# Designing a nanobody against an Hpt domain-containing protein

The target is an Hpt domain-containing protein from Alphaproteobacteria.

Target sequence: MSMQSAGEPSMGTASPGSSRPIDLVHLSRYTLGNRSLENELLGLFRNQADVYLARLDDAADDREWKNAAHSLKGSARGLGAWALADIAEEAERLAPGDARDDVKSRIRAAIASVNAFIDSFMEA

Starting nanobody, numbered sequentially along its chain: QLQLVESGGGLVQAGGSMRLSCAASGSIDLNFVGWHRQAPGKQRELVAAIIGGSTNADDSVKGRFTISRDNTKNTVYLQMNSLKVEDTAVYYCARLNVDNLEWDYWGQGTQVTVSS

Backbone model:
């Protein structure tokens, strides 16, 4: 199987109720289906999300940009947030320029979607 | 230098008990450590984990395996009771990296062999 890139649908074909921002089956591999462990892991990501966005905004050079995007990609993959991970991978590959502003906006939107899911999930 | 080292494996009869140790060096946070295993011809699977002070074990070993830690010895343990032949595997410990939510610093593993 070829490495996935942003925009390649492998499990992201949307339908109501099946297009969650986080793959809960994947998440259960780290949490063993335990709700307390799930809440801890989701909380960790929620606390880190704004840090990743700030690092992308504040990146002083190409290396800092790529490091921030790389970290976000890894965190998203660990969480099972596949759509966010794909956008982060796209961001990691971008050279300096206007495309980085566009991808930051898409990352911000995807993080907001993940955070809304986390907030709803932890409320229950 | 961050490192996890497993020990305590060996041969044990079915129904027996064994405790594995995962000695941590450096600044590894014992609140984010998991035991995994890989049986011959199988994929590696998570067996038990400590995440943020909460612990659990996989359904296949729940009630038989318990993960714990001793901060004074900087060590994480896996207590395995009522062992079955299907528990035969190489057991690994790893840290959950909270920055990217991946398991890393994999040890070299310790073999557990359960004989009937």
């Amino acid at each position: 199987m070829s490495m996935q890139s942003a925009g390649e649908p492998s499990m992201g074909t949307a339908s109501p109720g099946s297009s969650r921002p986080i793959d809960l089956v994947h998440l259960s591999r780290y949490t063993l289906g335990n709700r307390s462990l799930e809440n801890e892991l989701l909380g960790l990501f929620r606390n880190q999300a704004d840090v990743y966005l700030a690092r992308l905004d504040d990146a002083a050079d190409d290396r800092e940009w790529k490091n921030a995007a790389h970290s976000l990609k890894g965190s998203a993959r660990g969480l099972g947030a596949w759509a966010l991970a794909d956008i982060a991978e796209e961001a990691e590959r971008l050279a300096p320029g206007d495309a980085r502003d566009d991808v930051k906006s898409r990352i911000r939107a995807a993080i907001a979607s993940v955070n809304a899911f986390i907030d709803s999930f932890m409320e229950a | 230098q961050l490192q996890l080292v497993e020990s305590g494996g060996g041969l044990v009869q079915a129904g027996g008990s064994m405790r594995l140790s995962c000695a941590a060096s450096g600044s590894i946070d014992l609140n984010f450590v998991g035991w995994h295993r890989q049986a011959p011809g199988k994929q590696r699977e998570l067996v038990a984990a400590i995440i943020g002070g909460s612990t659990n074990a996989d359904d296949s070993v729940k009630g038989r395996f318990t993960i714990s830690r001793d901060n004074t010895k900087n060590t994480v343990y896996l207590q395995m009771n009522s062992l079955k032949v299907e528990d035969t595997a190489v057991y690994y410990c790893a840290r959950l990296n909270v920055d990217n939510l991946e398991w890393d610093y994999w040890g070299q593993g310790t073999q557990v062999t359960v004989s009937s």

Every structure and binding effect here is a computed prediction, not a measurement.

## 1. What does Asp99Ala do in CDR3?

It is expected to leave affinity about the same. In the starting design, which serves as the template, the binder's Asp99 makes a backbone hydrogen bond with target Tyr52. The alanine variant cannot be placed reliably on the target, so the fate of that bond is unknown, but the result suggests that the acidic side chain adds little. The template keeps Asp99.

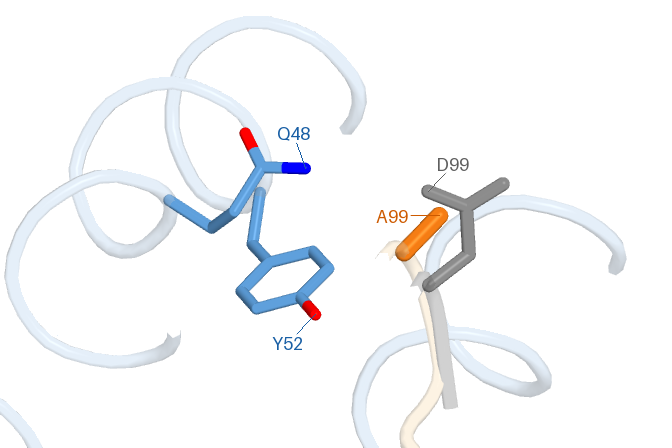
Asp99Ala is shown near target Gln48 and Tyr52, with the old side chain in gray, the new one in orange and target residues in blue. Throughout, dashed lines are the polar contacts of just the one model drawn; only those that persist from model to model count as bonds in the text.

## 2. How does Thr55Phe fare in CDR2?

Predicted affinity hardly moves, and the substitution is not kept. The binder's Thr55 only grazes target Leu37. Phenylalanine offers much more nonpolar surface, but the variant has no dependable bound model to show whether the ring finds anything to rest on.

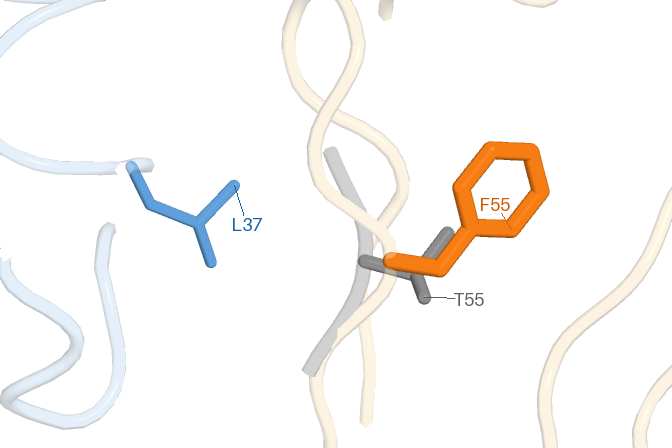
Thr55Phe is overlaid on the template's pose beside target Leu37.

## 3. What happens when Ile51Pro and Ser54Phe come together?

The pair is expected to reduce affinity, so the template stands. In CDR2, Ile51 packs against target Leu37, while Ser54 lightly touches target Ser36, Leu37 and Glu40. Where the new residues sit is uncertain. Proline could distort the backbone, or phenylalanine could crowd the target helix, and this trial cannot separate the two.

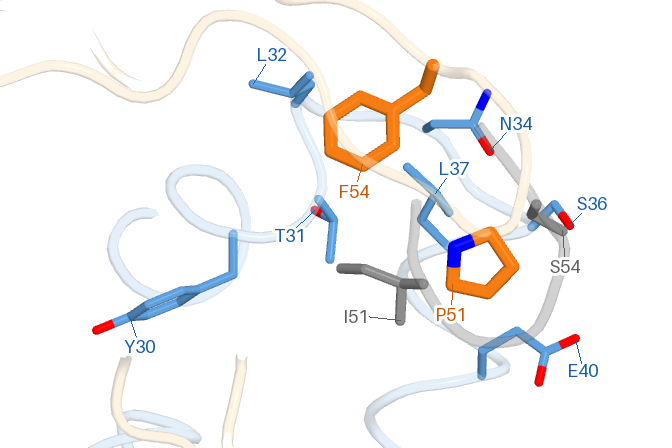
Ile51Pro and Ser54Phe are laid onto the template's pose near target residues including Ser36, Leu37 and Glu40.

## 4. Does Ala57Gly with Leu101Ile change binding?

No appreciable change in affinity is expected. Binder position 57, in CDR2, brushes target Leu32 as either alanine or glycine. In CDR3, Leu101 lies against target Leu41, Gly78 and Leu79, and isoleucine keeps those partners while also reaching Phe45, a sensible match between a nonpolar side chain and a nonpolar patch.

Elsewhere, binder Asp58 gains packing against target Leu32, and binder Asp99 a hydrogen bond to target Gln48. The added contacts bring no net predicted benefit, and neither substitution is carried forward.

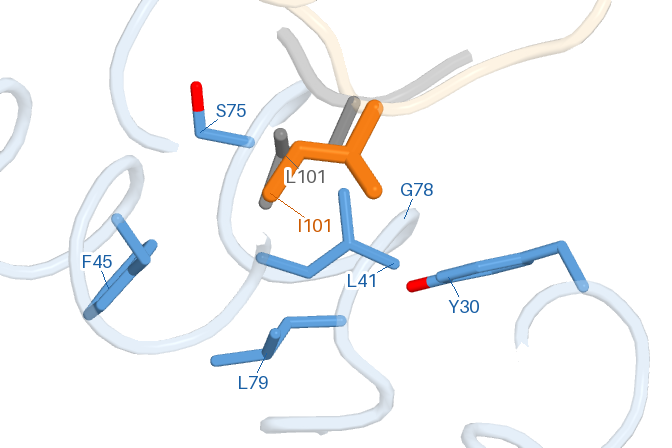
Leu101Ile is shown among target Tyr30, Leu41, Phe45, Ser75, Gly78 and Leu79.

## 5. What is the effect of Ser54Gly?

Affinity is expected to hold roughly steady. Glycine removes the small CDR2 side chain at a position that skims target Ser36, Leu37 and Glu40. The variant's placement is unresolved, but those light contacts seem to contribute little in this template. Ser54 stays.

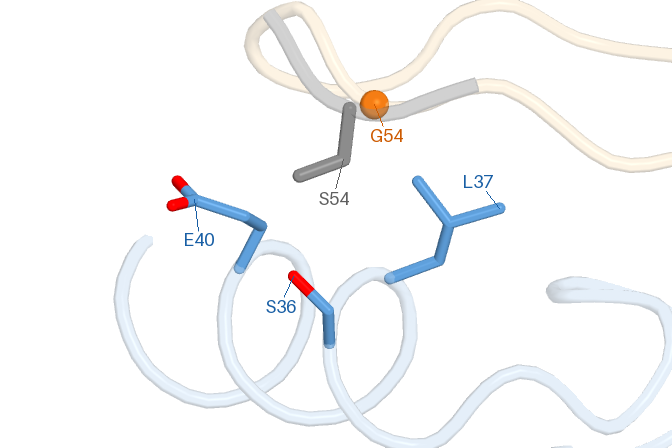
Ser54Gly appears next to target Ser36, Leu37 and Glu40.

## 6. How do Asn56Gln and Leu101Ser perform as a pair?

Together they are expected to reduce affinity, and both are dropped. The template's Asn56, in CDR2, rests against target Asn34, and its Leu101 covers target Leu41, Gly78 and Leu79. No trustworthy pose emerges for the variant. A small, polar serine would plausibly cover that patch poorly, though the longer glutamine could also be responsible.

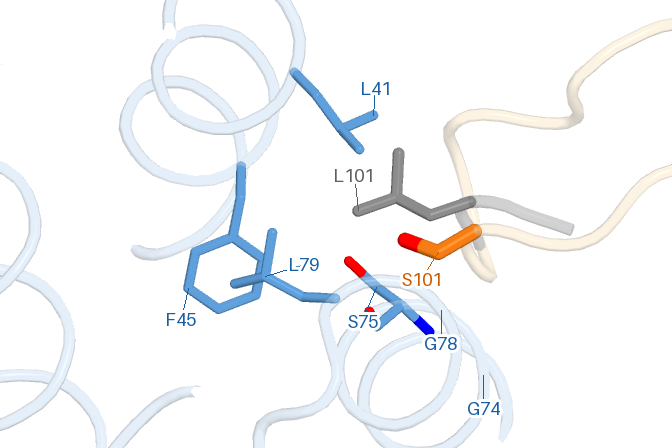
Leu101Ser is superimposed on the template's pose near target Leu41, Phe45, Gly78 and Leu79.

## 7. What about Leu101Asp on its own?

This substitution is expected to reduce affinity. Although the modeling does not settle on a bound arrangement, chemistry suggests a reason. Putting aspartate against target Leu41, Gly78 and Leu79 would strip water from a charged group without offering it a positive partner. The template retains leucine.

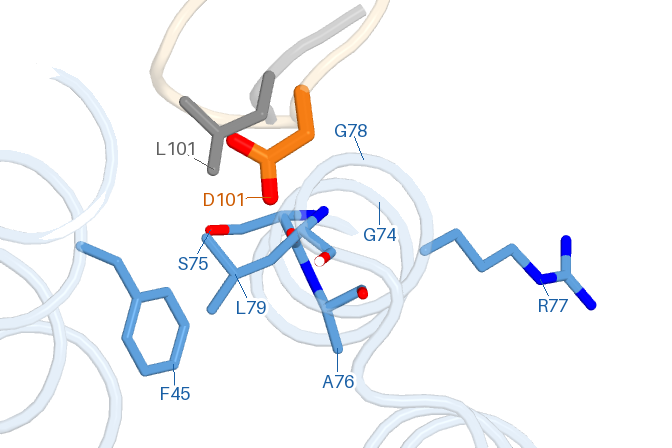
Leu101Asp is overlaid on the template's pose beside target Phe45 and the stretch from Gly74 to Leu79.

## 8. Where do Ile51Leu and Asp58Val lead?

Reduced affinity is expected, so neither CDR2 substitution is adopted. In the template, Ile51 packs against target Leu37 and Asp58 just reaches target Leu32, but their replacements cannot be located with confidence. Leucine changes the branching of a nonpolar side chain, while valine removes a charge. Either change could account for the loss.

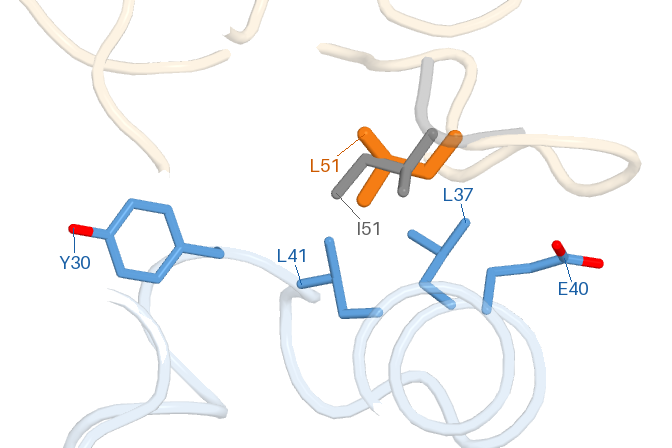
Ile51Leu is shown with target Tyr30, Leu37, Glu40 and Leu41.

## 9. How does the binder respond to Ala57Leu?

The substitution is expected to reduce affinity and is set aside. The binder's Ala57 makes only glancing contact with target Leu32. A leucine might in principle extend that nonpolar contact, but the variant yields no reliable complex. One possibility is that there is too little room for it.

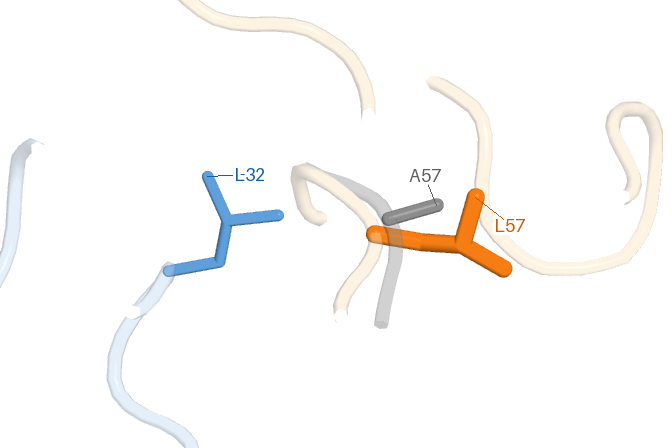
Ala57Leu is laid onto the template's pose next to target Leu32.

## 10. What does Gly53His do in CDR2?

It is expected to enhance affinity greatly, and this variant becomes the template. The binder's Gly53 has no consistent contact with the target, whereas His53 makes a backbone hydrogen bond with target Glu40.

Neighboring binder residues engage as well: Ser54 packs against target Ser36, Asn56 hydrogen-bonds to target Asn34, and Asp58 settles against target Leu32. Glycine allows a backbone unusual freedom, so replacing it may hold CDR2 in a shape that suits this surface. The benefit need not come from the histidine ring itself.

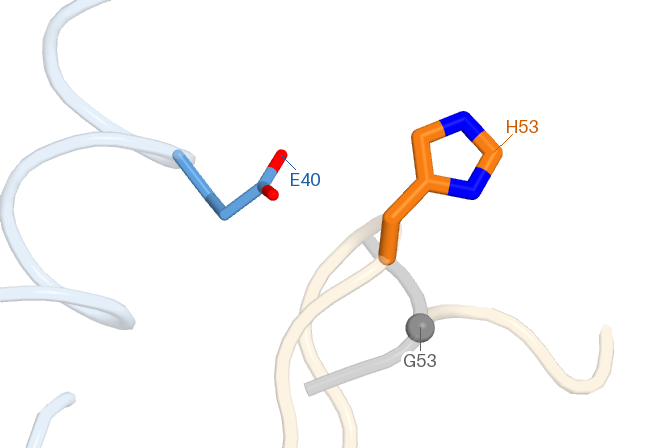
Gly53His is shown beside target Glu40.

## 11. What does Ala57Gly do alone in the new template?

Here it is expected to reduce affinity sharply, so Ala57 remains. The alanine's faint contact with target Leu32 does not explain so large a loss, and the glycine variant's pose is uncertain. Added flexibility may unsettle CDR2.

The same substitution is part of a neutral pair in trial 4, but that design has Gly53 and Ile101. Its effect apparently depends on the surrounding sequence.

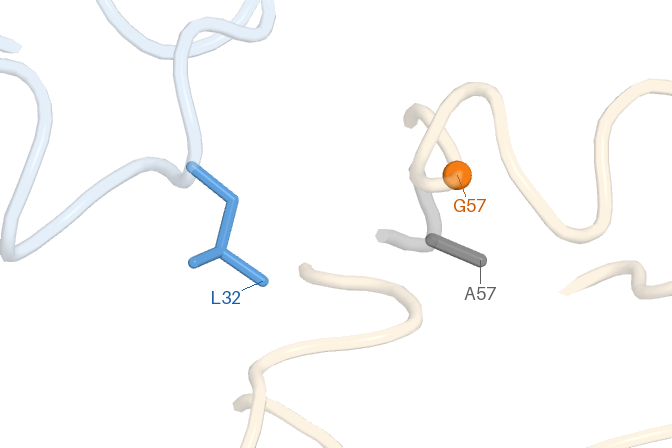
Ala57Gly appears alongside target Leu32.

## 12. Does Leu96Ile matter in CDR3?

Yes, it is expected to reduce affinity, and it is not retained. The binder's Leu96 lightly touches target Tyr30 and Leu41, while isoleucine grazes only Leu41. Binder Asn100 gains packing against target Gly74, but binder Asn56 loses its hydrogen bond to target Asn34, and binder Leu101 no longer packs against target Leu41. Moving the side chain's branch closer to the backbone seems to shift the fit of both loops.

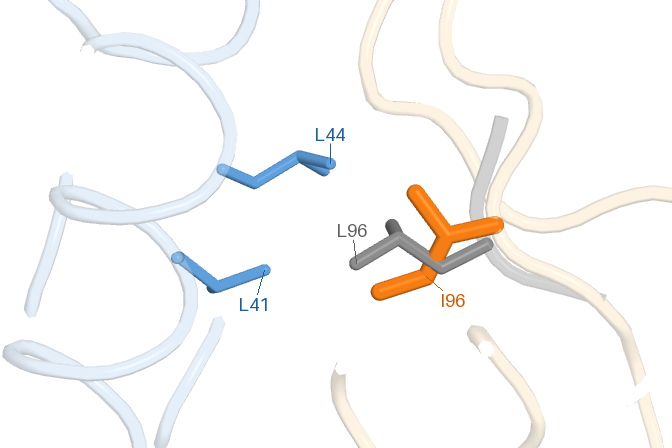
Leu96Ile is shown near target Leu41 and Leu44, with the old binder laid onto the new pose.

## 13. How does Leu101Gln compare with the template?

Glutamine is expected to reduce affinity, leaving the template unchanged. Like leucine, it makes a backbone hydrogen bond with target Tyr30 and packs against target Tyr30, Leu41 and Gly78, so the contacts alone do not explain the difference. A likely cost is burying a polar amide against a mostly nonpolar surface, which also fits the aspartate and serine variants.

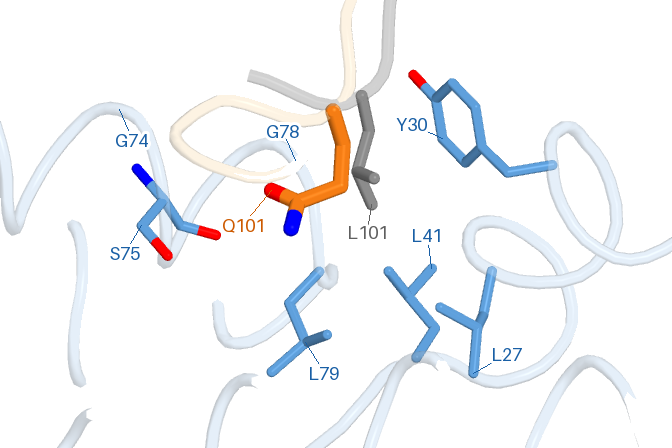
Leu101Gln is shown among target residues including Tyr30, Leu41, Gly78 and Leu79.

## 14. What follows from Asn56Phe?

A large reduction in affinity is expected, and the substitution is discarded. The binder's Asn56 hydrogen-bonds to target Asn34 and nestles against both Asn34 and Leu37. Phenylalanine has no side-chain group to make such a bond, and its ring may be too bulky for the space. Without a credible pose for the variant, both explanations remain inferences.

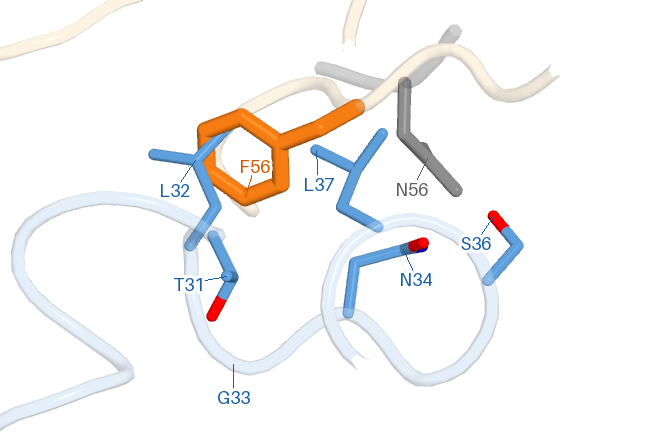
Asn56Phe is overlaid on the template's pose near target Leu32, Asn34, Ser36 and Leu37.

## 15. What comes of combining Asn56Ser and Asp99Tyr?

The combination is expected to enhance affinity, and both substitutions enter the template. In CDR2, Ser56 preserves the hydrogen bond to target Asn34 and the packing against Asn34 and Leu37 with a smaller polar side chain. In CDR3, Asp99 only skims target Gly74 and Ser75, whereas Tyr99 makes a backbone hydrogen bond with Ser75. Either loop may fit better, so neither substitution can take the credit alone.

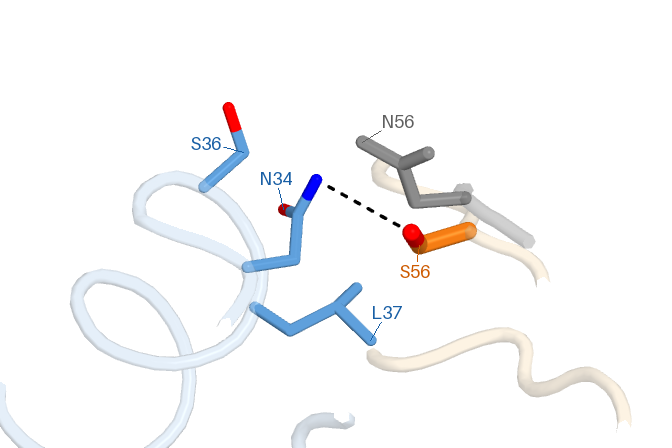
Asn56Ser is shown with target Asn34, Ser36 and Leu37.

## 16. What happens with Tyr99Gly?

Affinity is expected to stay about level, and the template keeps Tyr99. With glycine, the backbone hydrogen bond with target Ser75 gives way to a light touch. Losing both the bond and the aromatic ring at little predicted cost suggests that neither is essential, in keeping with this position's tolerance of alanine in trial 1.

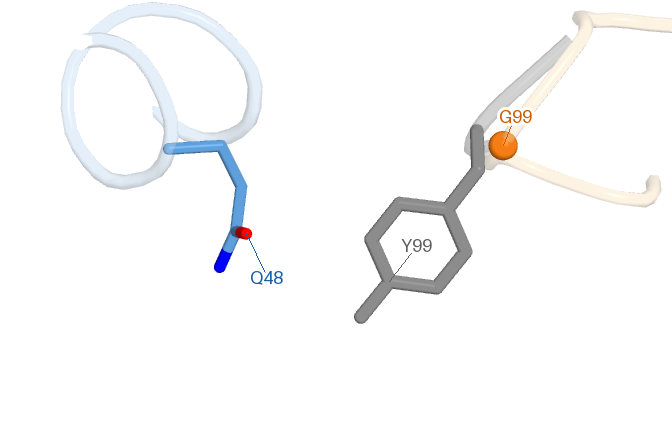
Tyr99Gly appears near target Gln48.

## 17. How does Leu101Pro fare?

Proline is expected to enhance affinity, and it joins the template. It keeps the backbone hydrogen bond with target Tyr30 and the packing against Tyr30 and Gly78, while giving up packing against Leu41 and Leu79.

Elsewhere, binder Ser54 gains a backbone hydrogen bond with target Glu40, binder Tyr99 leans on target Gln48, and binder Trp103 hydrogen-bonds to the backbone of target Arg29. Proline is nonpolar and restricts the backbone, so it may shape CDR3 in a way that seats the whole binder better.

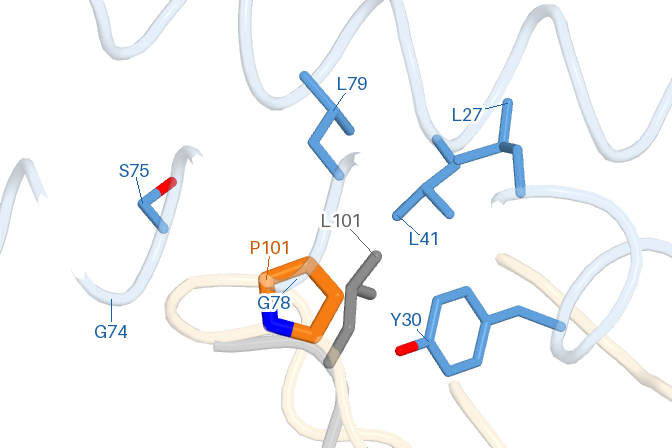
Leu101Pro is shown among target residues including Tyr30, Leu41, Gly78 and Leu79.

## What does this target want from a binder?

The best design carries Gly53His, Asn56Ser, Asp99Tyr and Leu101Pro. Together they are expected to enhance affinity greatly over the starting nanobody, and the interface is modeled with confidence.

Final sequence: QLQLVESGGGLVQAGGSMRLSCAASGSIDLNFVGWHRQAPGKQRELVAAIIGHSTSADDSVKGRFTISRDNTKNTVYLQMNSLKVEDTAVYYCARLNVYNPEWDYWGQGTQVTVSS

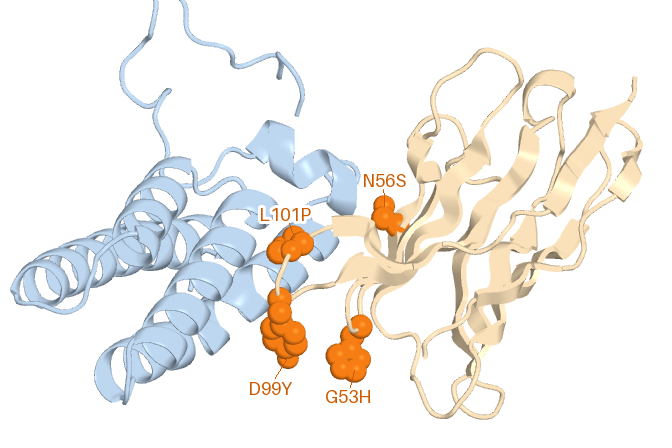
The whole final complex is shown with the target in pale blue, the binder in pale orange and the side chains that differ from the start as orange spheres.

The predictions favor nonpolar cover for the target's leucines and Tyr30. Binder Phe32 and Val98 meet target Leu44, binder Ile51 meets target Leu37 and Leu41, and binder Leu46, Leu96 and Trp103 gather around target Tyr30. Of these, only Leu96 is varied alone, and it is preferred to isoleucine. Both pairs that replace Ile51 lower predicted affinity.

In CDR2, the models favor histidine over glycine at 53, with His53 and Ser54 hydrogen-bonding to target Glu40. They also favor a compact polar residue at 56 to bond with target Asn34, and alanine at 57. In CDR3, position 101 does best with a nonpolar residue, particularly proline, while position 99 accepts very different side chains.

The predictions argue against polar or charged residues at binder position 101, phenylalanine at 56 and leucine at 57, and against glycine at 57 once His53 is in place.